# Shaping a minibinder against microsporidian eIF1A

The target, all or part of eukaryotic translation initiation factor 1A from Microsporidia: MGGRRRNKQNVDRPLTFADGKETVYGQIVAPLGQGQFTVNCSDSVTRIAKIRGSLYKTVWIGPNDIVLLSLREGNPNRADIELKYMPKEIKILKDNDYIEDTFTSGDPNGVKIDFDQI

The starting design, a helical minibinder of 92 residues: SEEPERRLEAKLEPDIEDPIEAGKLIFRATAYMSPEKSREFIRKLLKKVRLSKEDLKLVIGYLEYLKKHTAEAYKQVVQEAIDSLKEMAAAQ

Co-folded model of the target and the binder:
């Protein structure tokens, strides 16, 4: 397989799915500085993820964004953000049960903040 | 200056009337800027904020959450923003 499977952020790109082994889905929780974020992932693991350099220049990562993560070999608690999903893609992922409708943080006693309701 | 810092400065509109945009700009500052640069950016942002008391309370609530979850080096920067927004809300 040549190169990694990524698309730049555009609306007509093919939808990329996580494979559950080398890639997972995640929801952005908080910024940690230096392009790093706390991310709650579809495998129920909370990870620290770093935005890849190509996205760093073209995409803003914001609260509650849904992202594709590539897991680091040898340290699966760290990941790279490969892409940020667009609303139409998120709907497809939810409709096919690849992510939950209420994909939320792993803090059961924390306050959830939903920017979409403001 | 760095690319993300310049792009973020370009998003500072004269009047910020959307609490979602205000919250997102603060999030991005703490994600992409150093603590000192994020402090300076947020101070500029807050001078441009034109929010109702209810919208100020929404941003404050989000910032309490952000402070809890962000890196230690940014907690005081976020607290200063909270204090400023509370003062704005009280003045209304």

At the center of the site, the binder's helix 2 lies against target P31 and F37 and forms backbone hydrogen bonds with target G33, Q34 and G35. On one flank, helix 1 meets the target loop carrying Y56 and W60. On another, helix 4 meets the target's C-terminal tail, around V111 and F115.

Every structure and binding outcome here is computed, not measured. Each round mutates the template, meaning the best design so far, and is judged against it.

## The target's tail and central patch

Round 1. Binder Y65 rests against target V111. Say we engineer Y65F into the binder: gain, loss, or no real change in binding?

Result: A predicted gain, and Y65F enters the template. F65 keeps the V111 contact. The ring probably does the useful work beside this nonpolar residue, while a hydroxyl may be costly to pull away from water.

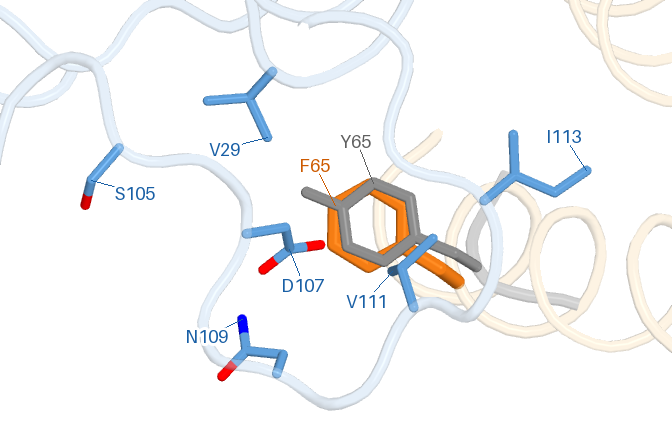
Y65F near target V29 and V111, with the old side chain in gray, the new one in orange and target residues in blue. In every panel, a dashed line is a polar contact in that particular model; the text goes by what most predictions agree on, which may be fewer bonds.

Round 2. Binder F27 nestles among target I28, A30, P31, F37, G62 and P63. True or false: F27L would boost affinity for the target?

Result: False; predicted affinity goes down. L27 keeps target P31 and P63 and reaches I118, but loses the rest. Some contacts appear elsewhere, while binder T30 loses its backbone bond to target G33. Leucine seems too small to cover the patch that the ring spans.

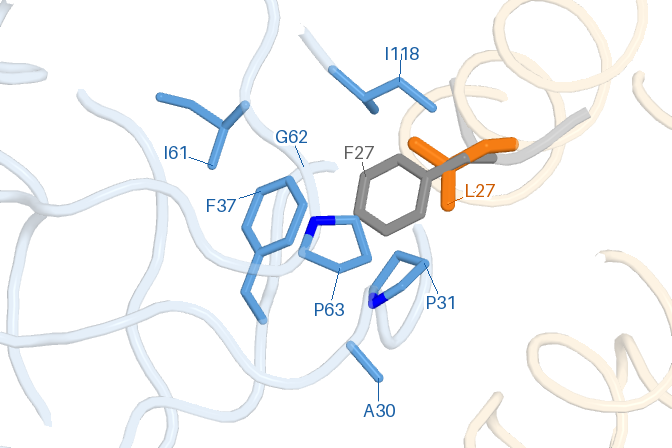
F27L among target P31, F37, P63 and I118.

Round 3. Binder Y62 lies across target V111, I113 and F115. Is binding impaired by Y62I?

Result: Yes, severely, according to the prediction. I62 still meets target I113 and F115, but neither it nor binder F65 holds target V111. A short, branched side chain probably supports less of the tail than a broad ring does.

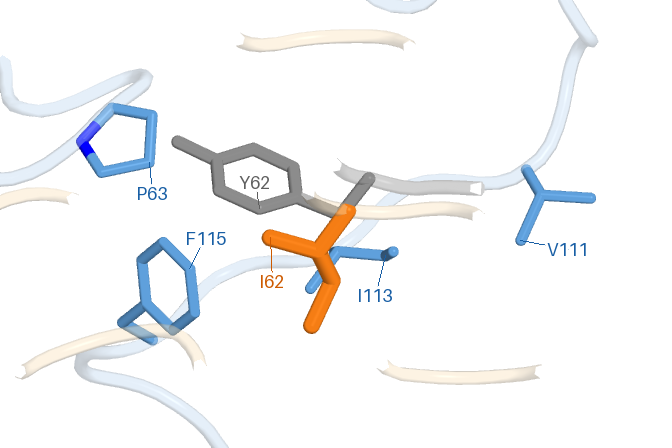
Y62I beside target V111, I113 and F115.

## Around the target's P31 to F37 segment

Round 4. Binder A31 touches target F37 and makes backbone hydrogen bonds with target Q34 and G35. Should A31K be considered a downgrade from the template?

Result: Yes, a steep predicted downgrade. The variant cannot be placed reliably on the target, so its contacts are unknown. A long, charged lysine plausibly fits poorly where the two backbones come so close.

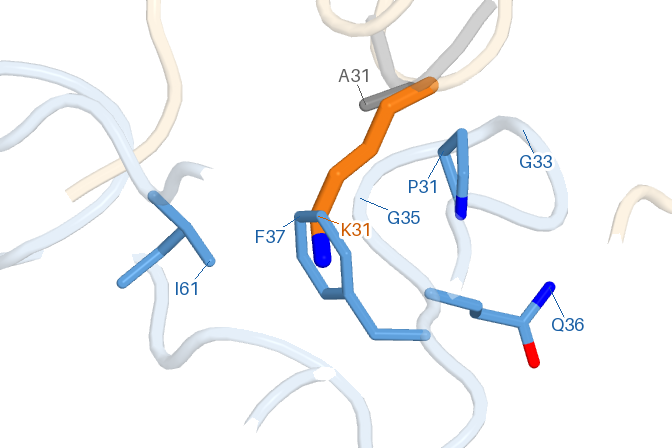
A31K laid onto the template's pose, near target P31, G35 and F37.

Round 5. Binder T70, in a loop, hydrogen-bonds to the backbone of target P31. Would T70W strengthen the binder's grip?

Result: No, the modelled grip is far weaker. No trustworthy bound arrangement emerges, so any explanation is tentative: tryptophan removes threonine's hydroxyl and adds considerable bulk beside the target backbone.

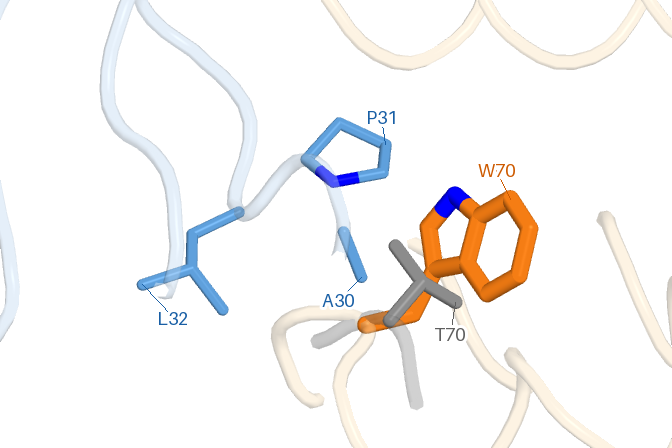
T70W beside target A30, P31 and L32.

Round 6. Binder Y32 contacts target F37, Y56 and W60 and hydrogen-bonds to the backbone of target I61. Does Y32W do anything to binding at all?

Result: Yes, it greatly weakens predicted binding. W32 keeps target Y56 and W60 and adds G35 and I51, but gives up F37 and the I61 bond. Binder P4 also leaves target W60, while binder E3 meets target K57. Tyrosine likely suits this spot by combining a ring of suitable size with a well-placed hydroxyl.

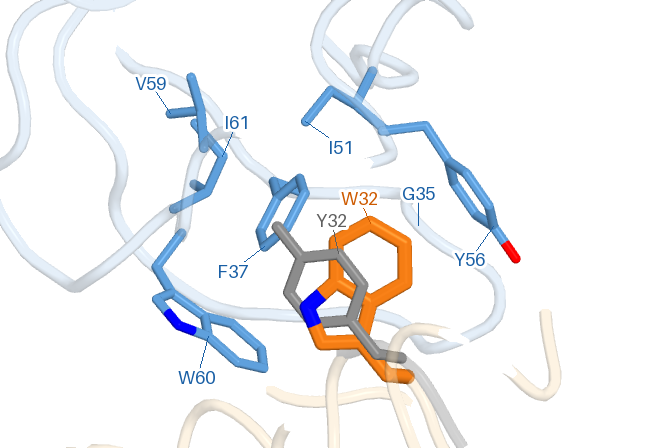
Y32W among target F37, I51, Y56, W60 and I61.

Round 7. Binder H69 only grazes target V29, A30, L32 and T38. Say we introduce H69W: gain, loss, or no real change?

Result: A large predicted loss. W69 brushes target A30, P31, L32, T38 and N109 just as lightly. Such faint contacts do not explain the size of the drop.

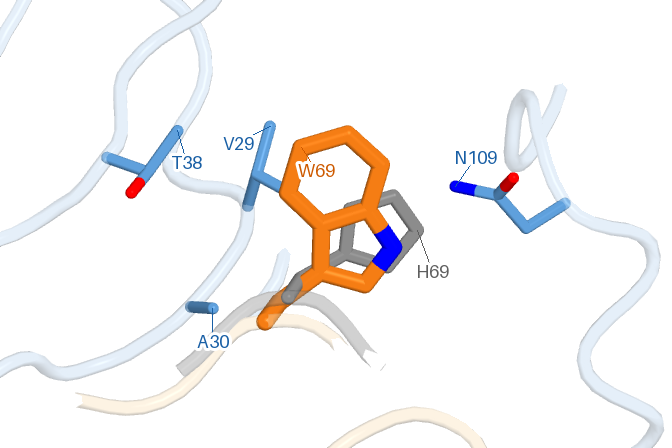
H69W near target V29, A30, T38 and N109.

## The flanks and the central backbone contact

Round 8. Binder F65 sits against target V111. True or false: F65L would raise affinity?

Result: False; computed affinity falls. L65 touches target N109 and G110 as well as V111, and binder E3 picks up target K57, so more neighbors need not mean a better design. With phenylalanine ahead of both leucine and tyrosine, this position appears to prefer a flat, wholly nonpolar ring.

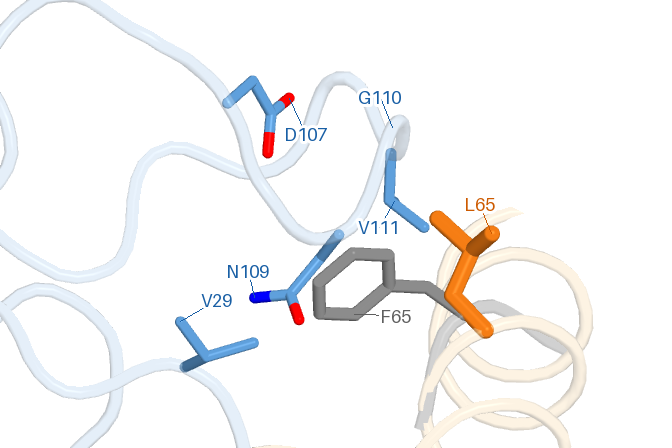
F65L beside target N109, G110 and V111.

Round 9. Binder S1, at the tip of the chain, touches target K57. Is binding impaired by S1D?

Result: No, predicted binding is preserved, and the template keeps S1. D1 finds no lasting partner, and the contact between binder F65 and target V111 drops out. A chain end may be too mobile to hold a salt bridge with the lysine.

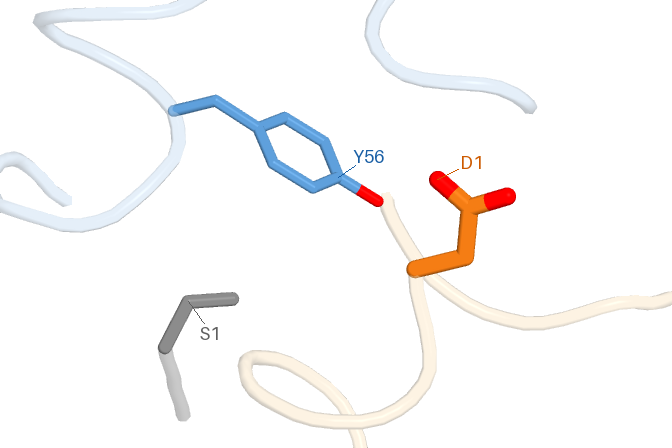
S1D near target Y56, with the old binder laid onto the new pose.

Round 10. Binder A31 sits beside target F37, its backbone bonded to target Q34 and G35. Should we count A31E as a downgrade?

Result: Yes, a major one in the prediction, and no dependable complex is available to inspect. Since lysine also fares badly here, size is a likelier cause than the sign of the charge.

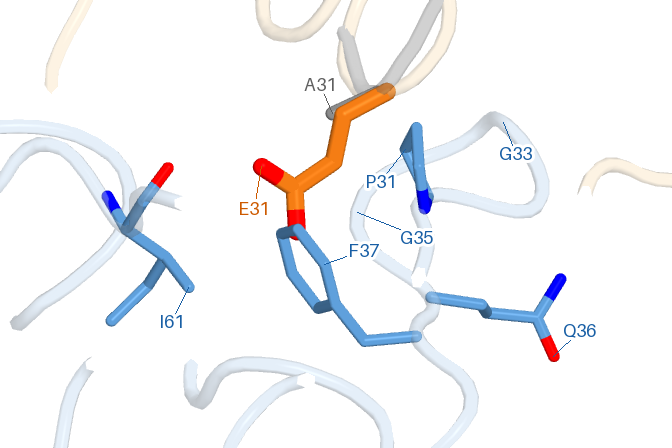
A31E laid onto the template's pose, near target P31, G35 and F37.

Round 11. Binder K11, on helix 1, makes glancing contact with target W60. Would K11M tighten the grip?

Result: Yes, predicted binding is far stronger, and K11M joins the template. M11 also only skims target W60 in this model, so contacts alone do not account for the gain. A flexible, uncharged side chain may simply be a better neighbor for the tryptophan ring.

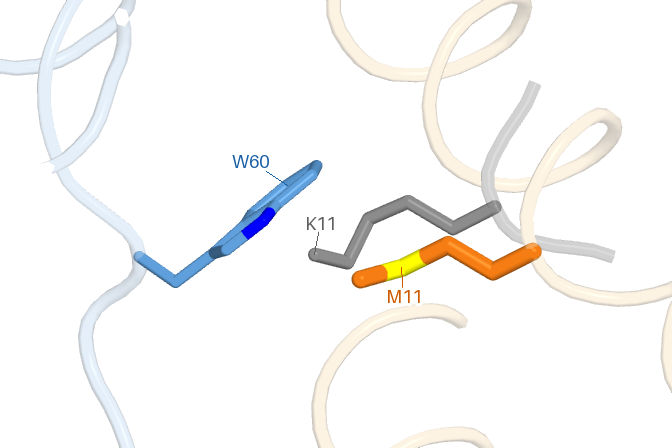
K11M beside target W60.

## Along the binder's helix 4

Round 12. Binder D55 has no persistent contact with the target. Does D55N do anything to binding?

Result: Not really; it is predicted to be neutral and is not carried forward. N55 has no regular partner either, which probably explains why removing the charge matters so little.

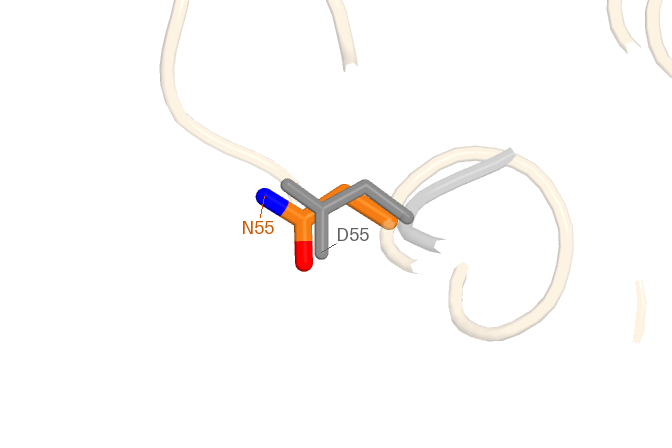
D55N, with no target residue close enough to be drawn.

Round 13. Binder L58 leans on target I113 in the template. Say we make L58I: gain, loss, or no real change?

Result: No real change in modelled binding, so L58 stays. I58 retains target I113, suggesting that either nonpolar shape serves. A salt bridge appears between binder K68 and target D107 without evident benefit.

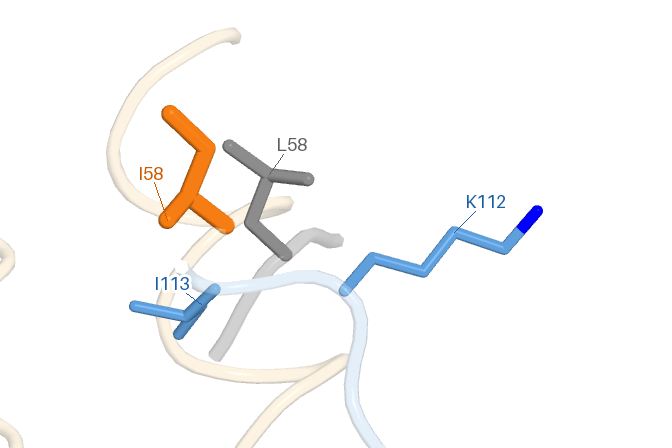
L58I near target K112 and I113.

## Along the binder's helix 2

Round 14. Binder R28 lies against target W60. True or false: R28E would boost affinity?

Result: False; expected affinity drops. E28 still touches target W60 and even hydrogen-bonds to it, but binder R7 loses its bond to the backbone of target K57, and binder Y32 loses target F37. Arginine may offer the ring a cation–π attraction that glutamate cannot replace.

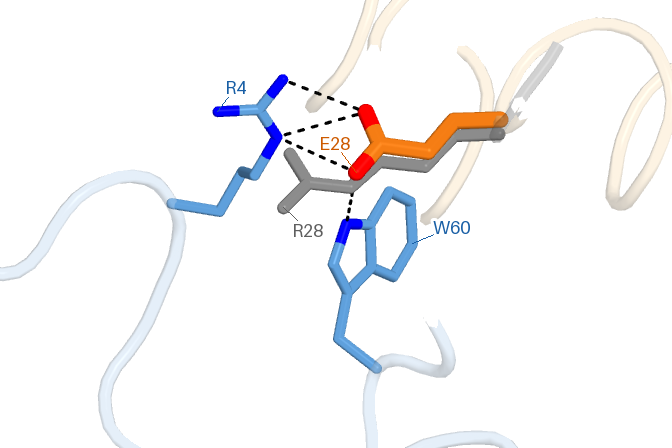
R28E near target R4 and W60.

Round 15. Binder T30 touches target P31 and shares a backbone hydrogen bond with target G33. Is binding impaired by T30L?

Result: Not at all; predicted binding is enhanced, and the template takes this mutation. L30 keeps both interactions, so no new partner explains the gain. Leucine may cover the nonpolar proline ring better, and it generally suits a helix better than threonine does.

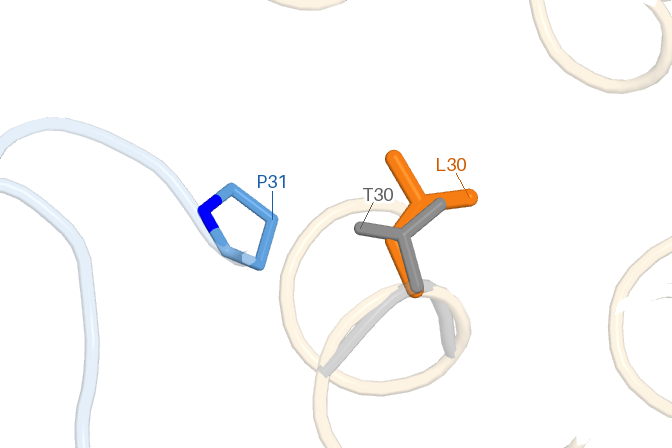
T30L beside target P31.

Round 16. Binder A31 still meets target F37 and bonds to the backbone of target Q34 and G35. Should the A31L variant be considered a downgrade?

Result: Yes, a large predicted downgrade. L31 keeps both backbone bonds and contacts target P31, G35, Q36, F37, I51 and I61. Elsewhere, binder I20 gains target I113 and binder Y32 trades target F37 for I51, while binder P4 loses target W60 and binder R7 loses its bond to target K57. The added bulk probably disturbs the surrounding fit, consistent with all three larger residues faring poorly here.

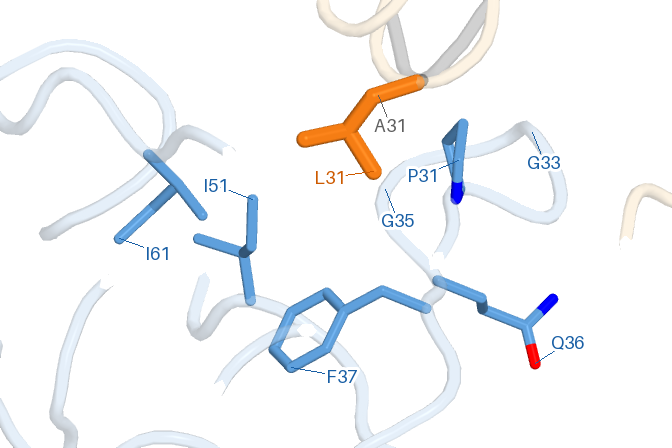
A31L among target P31, G35, F37, I51 and I61.

## The whole interface

The best design carries K11M+T30L+Y65F and is predicted to bind far better than the start. Its interface is modelled with confidence, with binder M11 settled against target W60, L30 against target P31, and F65 against target V29 and V111.

Its sequence: SEEPERRLEAMLEPDIEDPIEAGKLIFRALAYMSPEKSREFIRKLLKKVRLSKEDLKLVIGYLEFLKKHTAEAYKQVVQEAIDSLKEMAAAQ

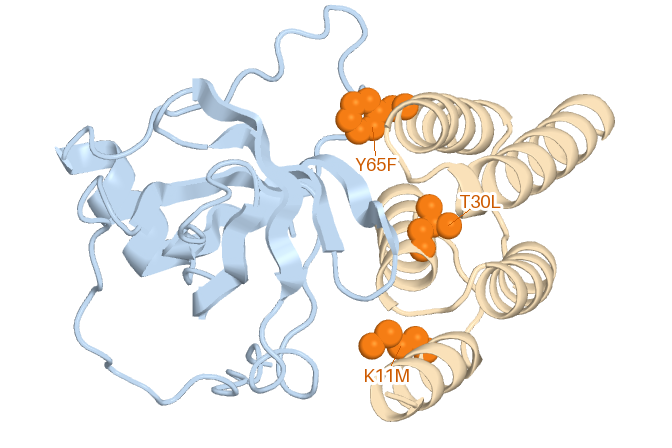
The final complex, with the target in pale blue, the binder in pale orange and the side chains that differ from the start as orange spheres.

At the center of the site, the predictions favor a binder with a broad phenylalanine at 27, leucine at 30, a small alanine at 31 where the backbones meet, and tyrosine at 32 to supply both packing and a hydrogen bond. Around target W60, they favor methionine at binder position 11 and arginine at 28. Along the target's tail, they favor rings on the binder, tyrosine at 62 and phenylalanine at 65, while 58 accepts leucine or isoleucine.

The predictions argue against adding bulk at binder positions 31, 32, 69 and 70, swapping the rings at 27, 62 and 65 for aliphatic side chains, or reversing the charge at 28. The charge changes tried at 1 and 55 make little difference. Overall, they favor keeping the close backbone fit at the center and surrounding it with nonpolar and aromatic side chains sized to the target's surface.